Target, the Streptococcus [ribosomal protein bS18]-alanine N-acetyltransferase: MMKGTIRKGSSQDAAAILAVMEDVYKASPWKLEQIEADLEQELTSYFLAVDGGQVLGFVAIQETLYEVEVLQIAVKRAFQGQGLAQQLLAQLPDQKEIFLEVRVSNQPAQGLYKKMHFEEIARRKNYYHDPIEDAVIMKRNPNER

Starting design, a 72-residue minibinder: SRAKRAANLALAQRFILSLQAFKRGEITWDELIAQQAGFKAENPEHFLKVLERDGPRNLTREEFAELRRIFG

A model of the two together, with the target as the first chain:
């Protein structure tokens, strides 16, 4: 049974987004109040993967006039490997450059991003913590000629 | 009030773009500092708000701590 829709998040979704973070990270990097504030920011948007009223995953982006930055993407562990992250990434604007960061060790995520037409453009030393690790910075070009 | 909201949004966009350019190596740390100083001078209170919100999302912990020390 193929289920799930993608919808834009609002401030009412803050607790559900926190629950995804707690599931994925075992301790959310963000508190509820920070997520609430983030959802109210004019340049920040959340897109949610929802099934039966349950938020299974999300992507958070910052969109300026010229480009998009993926701030965070997470899918509950029980629902990983089912194409939800790909569906979330498919919601992103296709007329702007999109940037993201990923741990150098996270080869499955890098493979997905390459499938979604992201290419490595740089690396940042010691970008991540717990554990300390380098990041790969990736970019997707807009669909424009 | 509409003009103020538009100006605040424009400043936030320039702030974010500046950090992201630095993160990608398109500008140097010194260039980032010069741009951030301009944003602070334009609107100190709003600059601080954007720094605290968007700095941690775009910088290493050490880079954010230093930027905060300089401008916070």
């Amino acid at each position: 049974m193929m289920k799930g829709t993608i919808r834009k998040g609002s401030s009412q979704d803050a607790a559900a987004i926190l629950a995804v973070m707690e599931d994925v990270y075992k301790a959310s990097p963000w508190k509820l109040e920070q997520i609430e504030a983030d959802l109210e920011q004019e340049l920040t948007s959340y897109f949610l993967a929802v099934d039966g009223g349950q938020v299974l995953g999300f992507v958070a982006i910052q969109e300026t006039l010229y480009e998009v930055e993926v701030l965070q993407i997470a899918v509950k562990r029980a629902f990983q490997g089912q194409g939800l992250a790909q569906q979330l990434l498919a919601q992103l604007p296709d007329q702007k450059e999109i940037f993201l960061e990923v741990r150098v060790s996270n080869q499955p995520a890098q493979g997905l991003y390459k499938k979604m037409h992201f290419e490595e453009i740089a690396r940042r030393k010691n970008y991540y913590h717990d554990p300390i690790e380098d990041a790969v910075i990736m970019k997707r070009n807009p669909n424009e000629r | 009030s509409r003009a103020k909201r538009a100006a605040n949004l424009a400043l936030a966009q320039r702030f974010i773009l500046s950090l992201q350019a630095f993160k990608r190596g398109e500008i140097t740390w010194d260039e980032l500092i010069a741009q951030q100083a301009g944003f602070k001078a334009e609107n100190p209170e709003h600059f601080l708000k954007v720094l605290e919100r968007d700095g941690p999302r775009n910088l290493t912990r050490e880079e954010f701590a230093e930027l905060r020390r300089i401008f916070g």

The site spanned strands and loops of the target, combining an acidic patch (E67, E69, E101), nonpolar and aromatic side chains (L43, Y66, L71, F99, Y127), polar groups (Q41, Q62, T64, H129) and the basic R124. The binder met it with helix 1, helix 3, helix 4 and the loop joining the last two. All structures were modelled rather than measured, so every effect on binding is a prediction. Below, target residues are labelled as such, and all other residues and positions belong to the binder. Each candidate was compared with the parent sequence, the best design up to that point.

## Candidate 1

Swapping Q to N at position 13, Q to M at position 20 and E to N at position 63 gave a large predicted loss. No reliable pose emerged. The shorter N13 may have missed the hydrogen bond that Q13 made to the backbone of target L65, and neutral N63 could not replace the salt bridge to target R124.

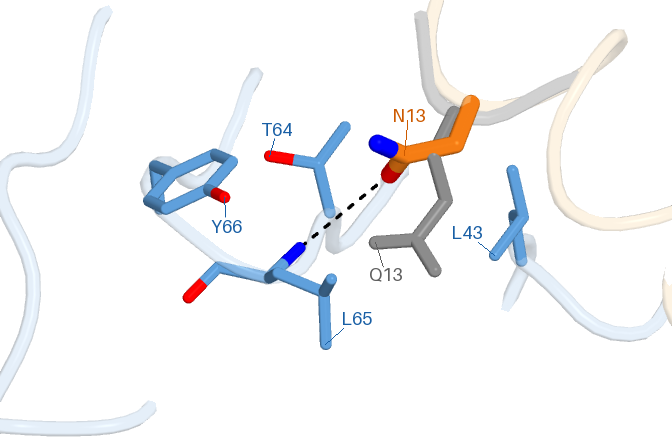
Q to N at position 13 near target L43, T64 and L65, with the old side chain gray, the new one orange and target residues blue. Throughout, dashed lines are the polar contacts of just the one model drawn; only those that persist from model to model count as bonds in the text.

## Candidate 2

With R to T at position 24, N to R at position 58 and T to Q at position 60, the design ranked far worse. Its placement was uncertain. R24 had paired with target E67 and rested on target F99, roles that a short, uncharged threonine seemed unlikely to fill, while T60 had lain against target Y127.

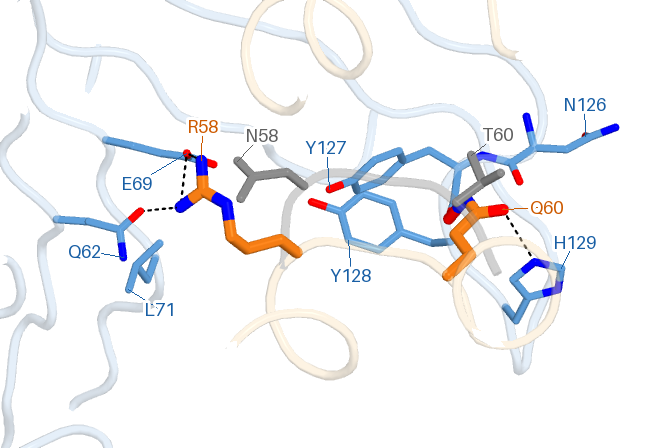
N to R at position 58 and T to Q at position 60, near target Q62, E69 and Y127.

## Candidate 3

Q to M at position 13 with K to D at position 23 was strongly disfavored by the calculation. K23 had formed salt bridges with target E69 and E101, so aspartate probably introduced charge repulsion. Methionine also lacked the hydrogen-bonding amide of Q13. There was no dependable pose against which to check either idea.

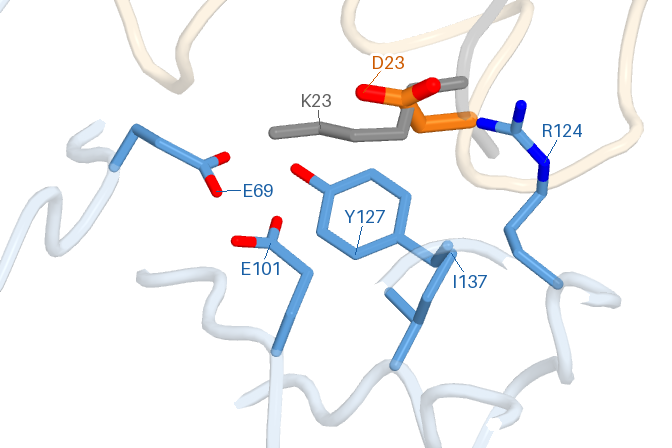
K to D at position 23, overlaid on the parent's pose beside target E69, E101 and Y127.

## Candidate 4

After L to Y at position 9 and Q to M at position 13, predicted binding was weaker. Both original residues had contacted target L43. A bulkier ring and a missing amide may have disturbed this part of helix 1, although the new contacts could not be established.

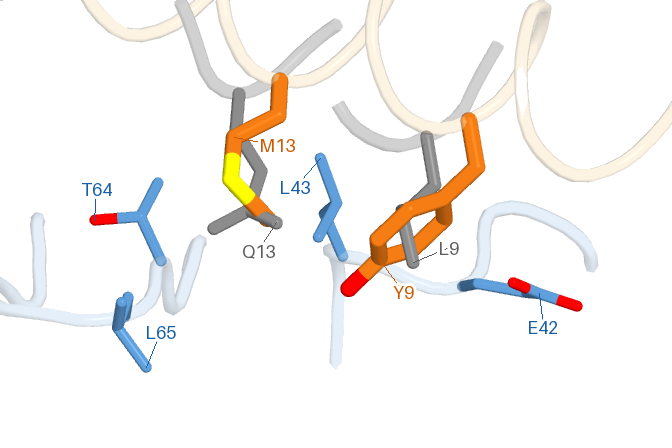
L to Y at position 9 and Q to M at position 13, near target E42, L43 and T64.

## Candidate 5

Swapping Q to F at position 13 and R to L at position 57 made the modelled interaction much weaker. The pose was unresolved. R57 had lain against target W30 and L71 while forming a salt bridge with target D38, and leucine offered neither that reach nor that charge. Phenylalanine likewise removed a polar group.

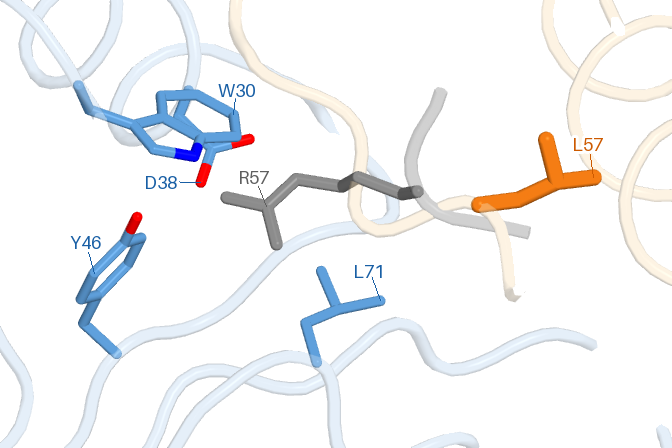
R to L at position 57, overlaid on the parent's pose beside target W30, D38 and L71.

## Candidate 6

L to P at position 9, A to R at position 12 and R to V at position 61 together ranked worse. The binder could not be placed with confidence. Proline may have distorted helix 1, arginine may have crowded target L43, and valine perhaps fell short of target H129, which R61 had reached.

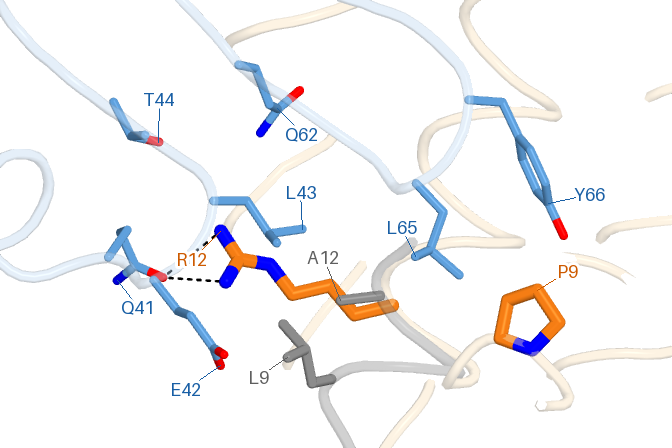
L to P at position 9 and A to R at position 12, near target E42, L43 and T44.

## Candidate 7

D to L at position 54 with L to G at position 59 produced a large predicted gain. Position 54 exchanged a hydrogen bond to target Q62 for packing against target Q41, which R53 no longer leaned on. G59 only grazed target Y127, where L59 had made no stable contact. Glycine may have eased the loop's conformation, but neither swap was isolated. This candidate became the parent sequence.

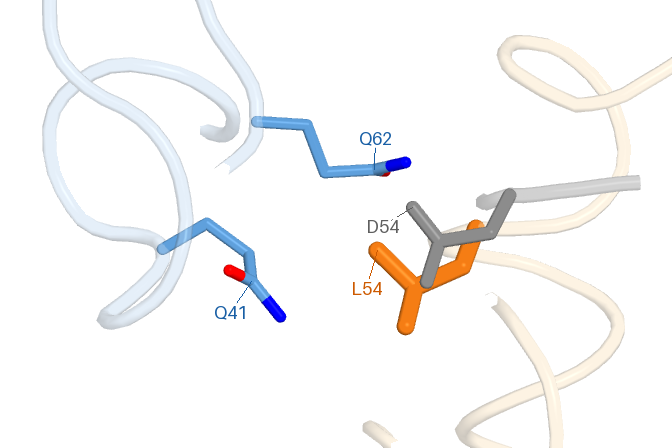
D to L at position 54, near target Q41 and Q62.

## Candidate 8

Swaps of L to K at position 17 and R to K at position 57 left predicted binding far weaker. No trustworthy pose was obtained. L17 had nestled against target T64, Y66 and E67, perhaps too enclosed a spot for a charge. K57 stayed positive but lacked the branched guanidinium of R57, which had engaged target D38 and Y46.

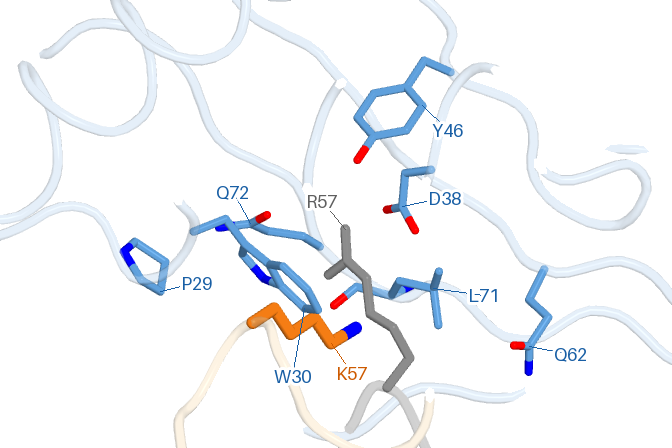
R to K at position 57, overlaid on the parent's pose beside target W30, D38 and Y46.

## Candidate 9

Q to A at position 20, A to E at position 37 and R to I at position 61 were jointly disfavored. A20 gave up packing against target E69, and I61 merely brushed target H129, to which R61 had hydrogen-bonded. Position 37 stayed clear of the target. Either lost contact could have contributed.

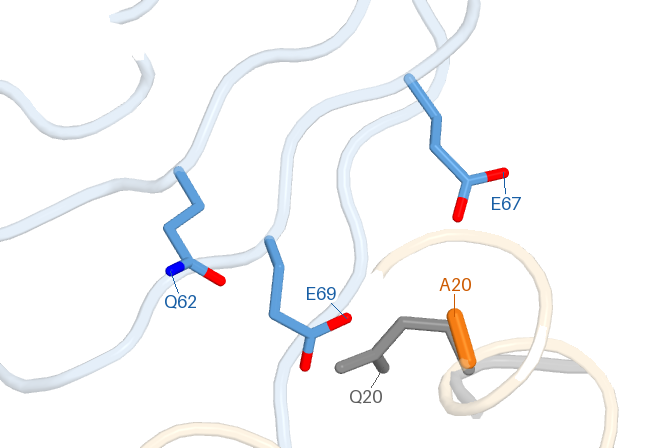
Q to A at position 20, near target Q62, E67 and E69.

## Candidate 10

Combining A to D at position 37, G to L at position 59 and R to P at position 61 brought a predicted loss. Neither D37 nor L59 made a lasting target contact. P61 lost the hydrogen bond and most of the packing with target H129, which a new hydrogen bond from R57 to target Q72 apparently did not offset.

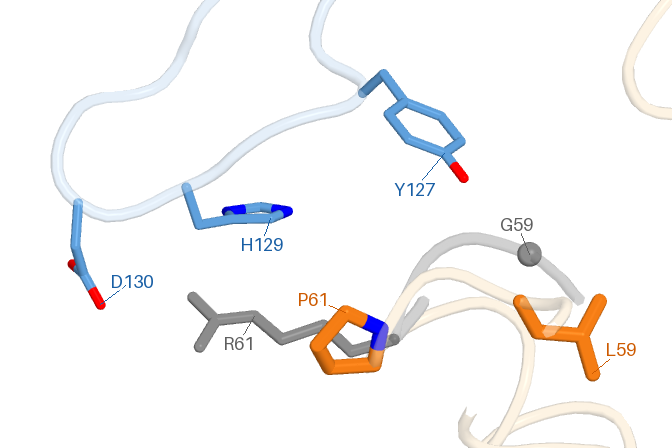
G to L at position 59 and R to P at position 61, near target Y127, H129 and D130.

## Candidate 11

With L to Y at position 17 and N to H at position 58, the modelled interaction became much weaker. Y17 still met target Y66 and E67 but lost target T64, suggesting that the ring fitted less snugly than leucine. H58 kept the hydrogen bond to target Q62, and both H58 and Q20 gained one to target E69. Added hydrogen bonds thus did not guarantee a better rank.

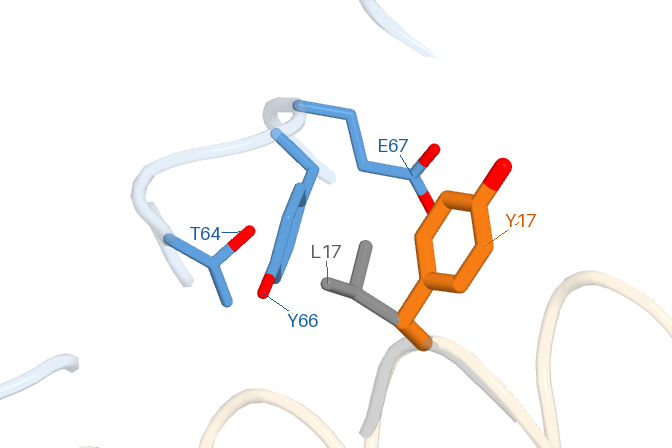
L to Y at position 17, near target T64, Y66 and E67.

## Candidate 12

The candidate carrying P to S at position 56, R to E at position 57 and E to D at position 62 ranked far worse. Its pose was indeterminate. Glutamate at 57 would be expected to repel target D38, the former partner of R57. The other swaps put at risk the packing of P56 against target W30 and the hydrogen bond from E62 to target H129.

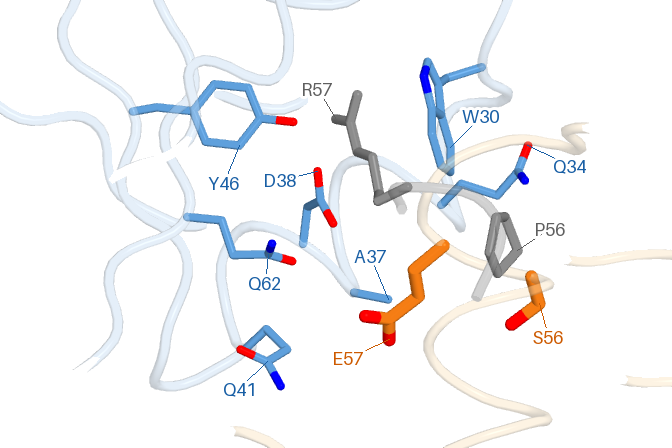
P to S at position 56 and R to E at position 57, overlaid on the parent's pose beside target W30, D38 and Y46.

## Candidate 13

F to I at position 15, Q to A at position 20 and L to D at position 54 were together favored by the calculation. D54 recovered its hydrogen bond to target Q62, R53 packed against and hydrogen-bonded to target Q41, and K23 added a backbone hydrogen bond with target R124. These gains may have outweighed the packing lost between position 20 and target E69, I16 and target T64, K23 and target I137, and R57 and target W30. Position 15 remained off the interface. All three swaps passed into the new parent sequence.

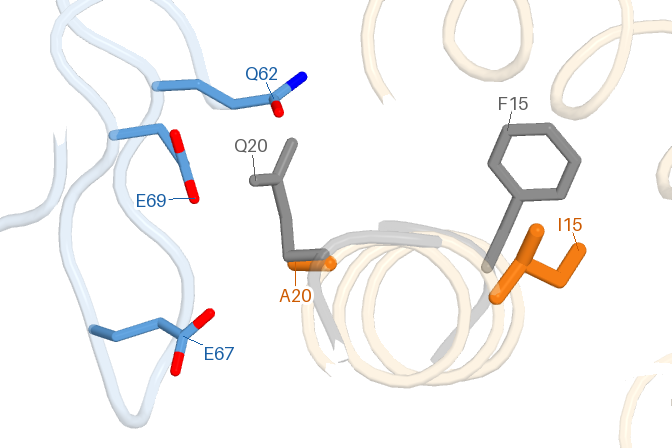
F to I at position 15 and Q to A at position 20, shown with target Q62, E67 and E69.

## Candidate 14

Swapping R to P at position 53 and E to K at position 63 weakened predicted binding. The binder shifted, with P53 lying against target W30, Q34 and D38 instead of target Q41. K63 engaged target Y127 in place of the salt bridge to target R124, as might follow from a charge reversal. D54 also lost its hydrogen bond to target Q62.

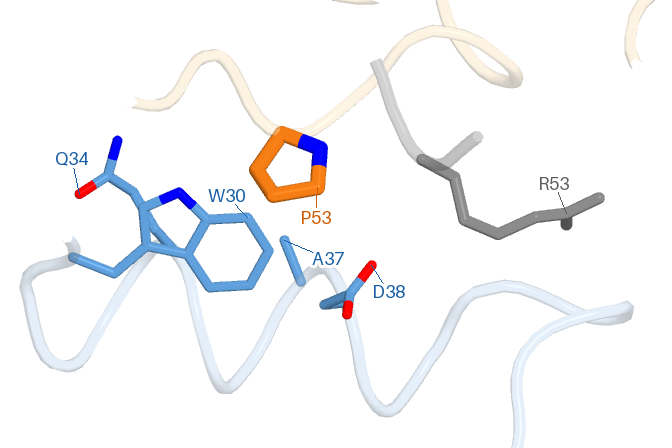
R to P at position 53, with the parent overlaid on the new pose beside target W30, Q34 and D38.

## Candidate 15

Q to W at position 13, R to S at position 53 and D to R at position 54 resulted in a worse rank. In a shifted pose, W13 retained packing but not the hydrogen bond to the backbone of target L65. R54 formed a salt bridge with target E69 while R24 lost its own, so the new pairing may have added little. R61 also left target H129.

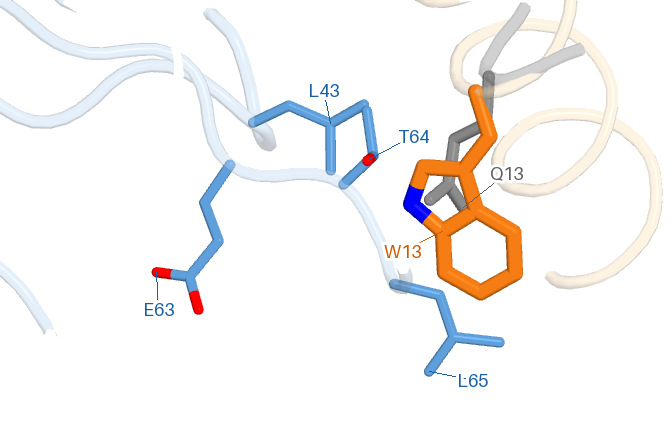
Q to W at position 13, near target L43, T64 and L65.

## Candidate 16

For Q to L at position 13 with D to S at position 54, the predicted loss was large. L13 still rested on target L43 and T64 but could not hydrogen-bond to target L65. S54 scarcely reached target Q62, and R53 lost its hydrogen bond to target Q41. Packing alone seemed a poor substitute for these polar links.

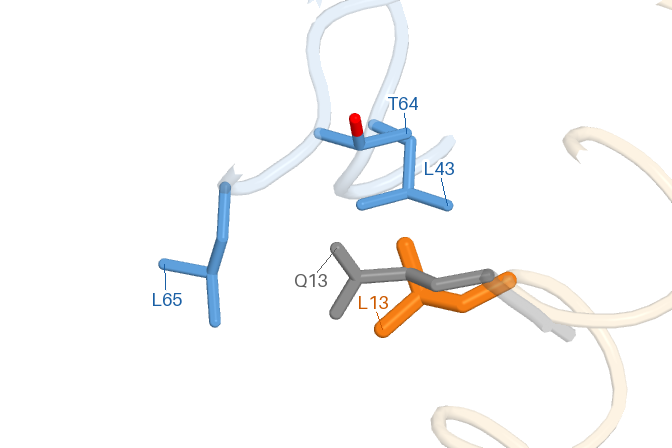
Q to L at position 13, near target L43, T64 and L65.

## Candidate 17

Pairing Q to N at position 13 with R to Y at position 57 was heavily disfavored. The modelling did not settle on a pose. Asparagine kept the amide but probably lacked the reach, and a rigid ring may have fitted poorly where R57 had lain against target L71.

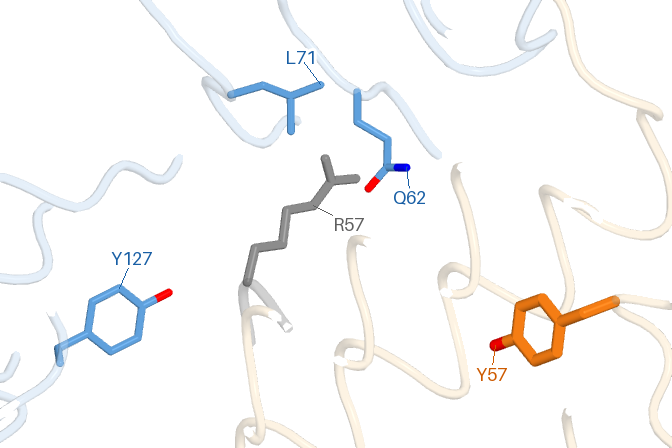
R to Y at position 57, overlaid on the parent's pose beside target Q62, L71 and Y127.

## Candidate 18

G to M at position 59 and R to Q at position 61 left the ranking essentially unchanged. M59 only skimmed target R124 and Y127, and Q61 preserved the packing against target H129. Neither glycine nor arginine therefore appeared essential in this setting. The parent sequence was retained.

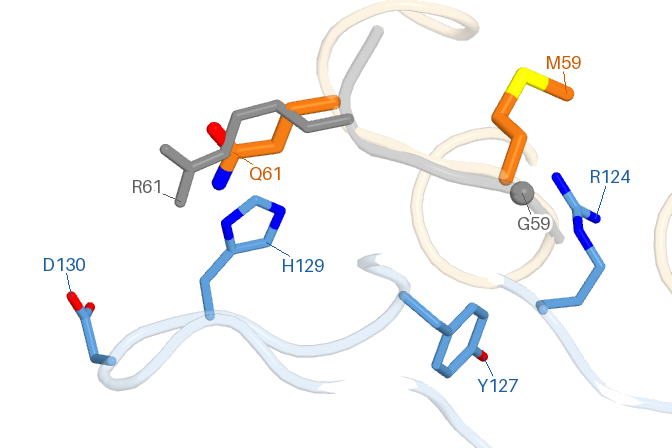
G to M at position 59 and R to Q at position 61, near target R124, Y127 and H129.

## Candidate 19

After L to I at position 17 and E to F at position 63, predicted binding was much weaker. The new contacts were uncertain. Phenylalanine could not form the salt bridge to target R124, and isoleucine, which branches closer to the backbone, may have fitted less well against target T64 and Y66.

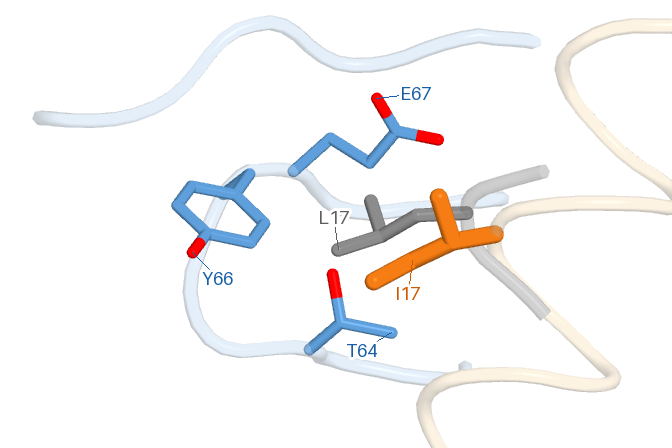
L to I at position 17, near target T64, Y66 and E67.

## The resulting design

Candidate 13 ranked best overall, and far better than the start: SRAKRAANLALAQRIILSLAAFKRGEITWDELIAQQAGFKAENPEHFLKVLERDGPRNGTREEFAELRRIFG

It differed from the start by F to I at position 15, Q to A at position 20 and L to G at position 59. None of the new residues made substantial target contact, so their own contacts did not explain the predicted gain.

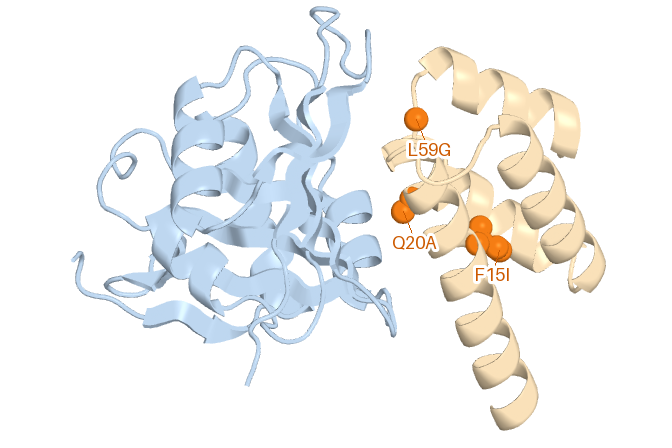
The final complex, with the target pale blue, the binder pale orange and side chains that differ from the start as orange spheres.

Because swaps always came in groups, the preferences at single positions remained inferences. On helix 1, the predictions favored glutamine at 13 to reach the backbone of target L65, leucine at 17 against target T64 and Y66, and long basic side chains at 23 and 24 facing the acidic patch. Further along, they favored R53 against target Q41, arginine at 57 beside target L71, and an acid at 63 opposite target R124. Position 54 accommodated aspartate bonded to target Q62 or leucine against target Q41, and position 61 suited a long polar residue, arginine or glutamine, against target H129. Small residues sufficed at 20 and 59.

The calculation disfavored candidates that reversed the charge at 23, 57 or 63, introduced proline at 9, 53 or 61, or replaced Q13, L17 or R57, even with close relatives such as asparagine, isoleucine or lysine.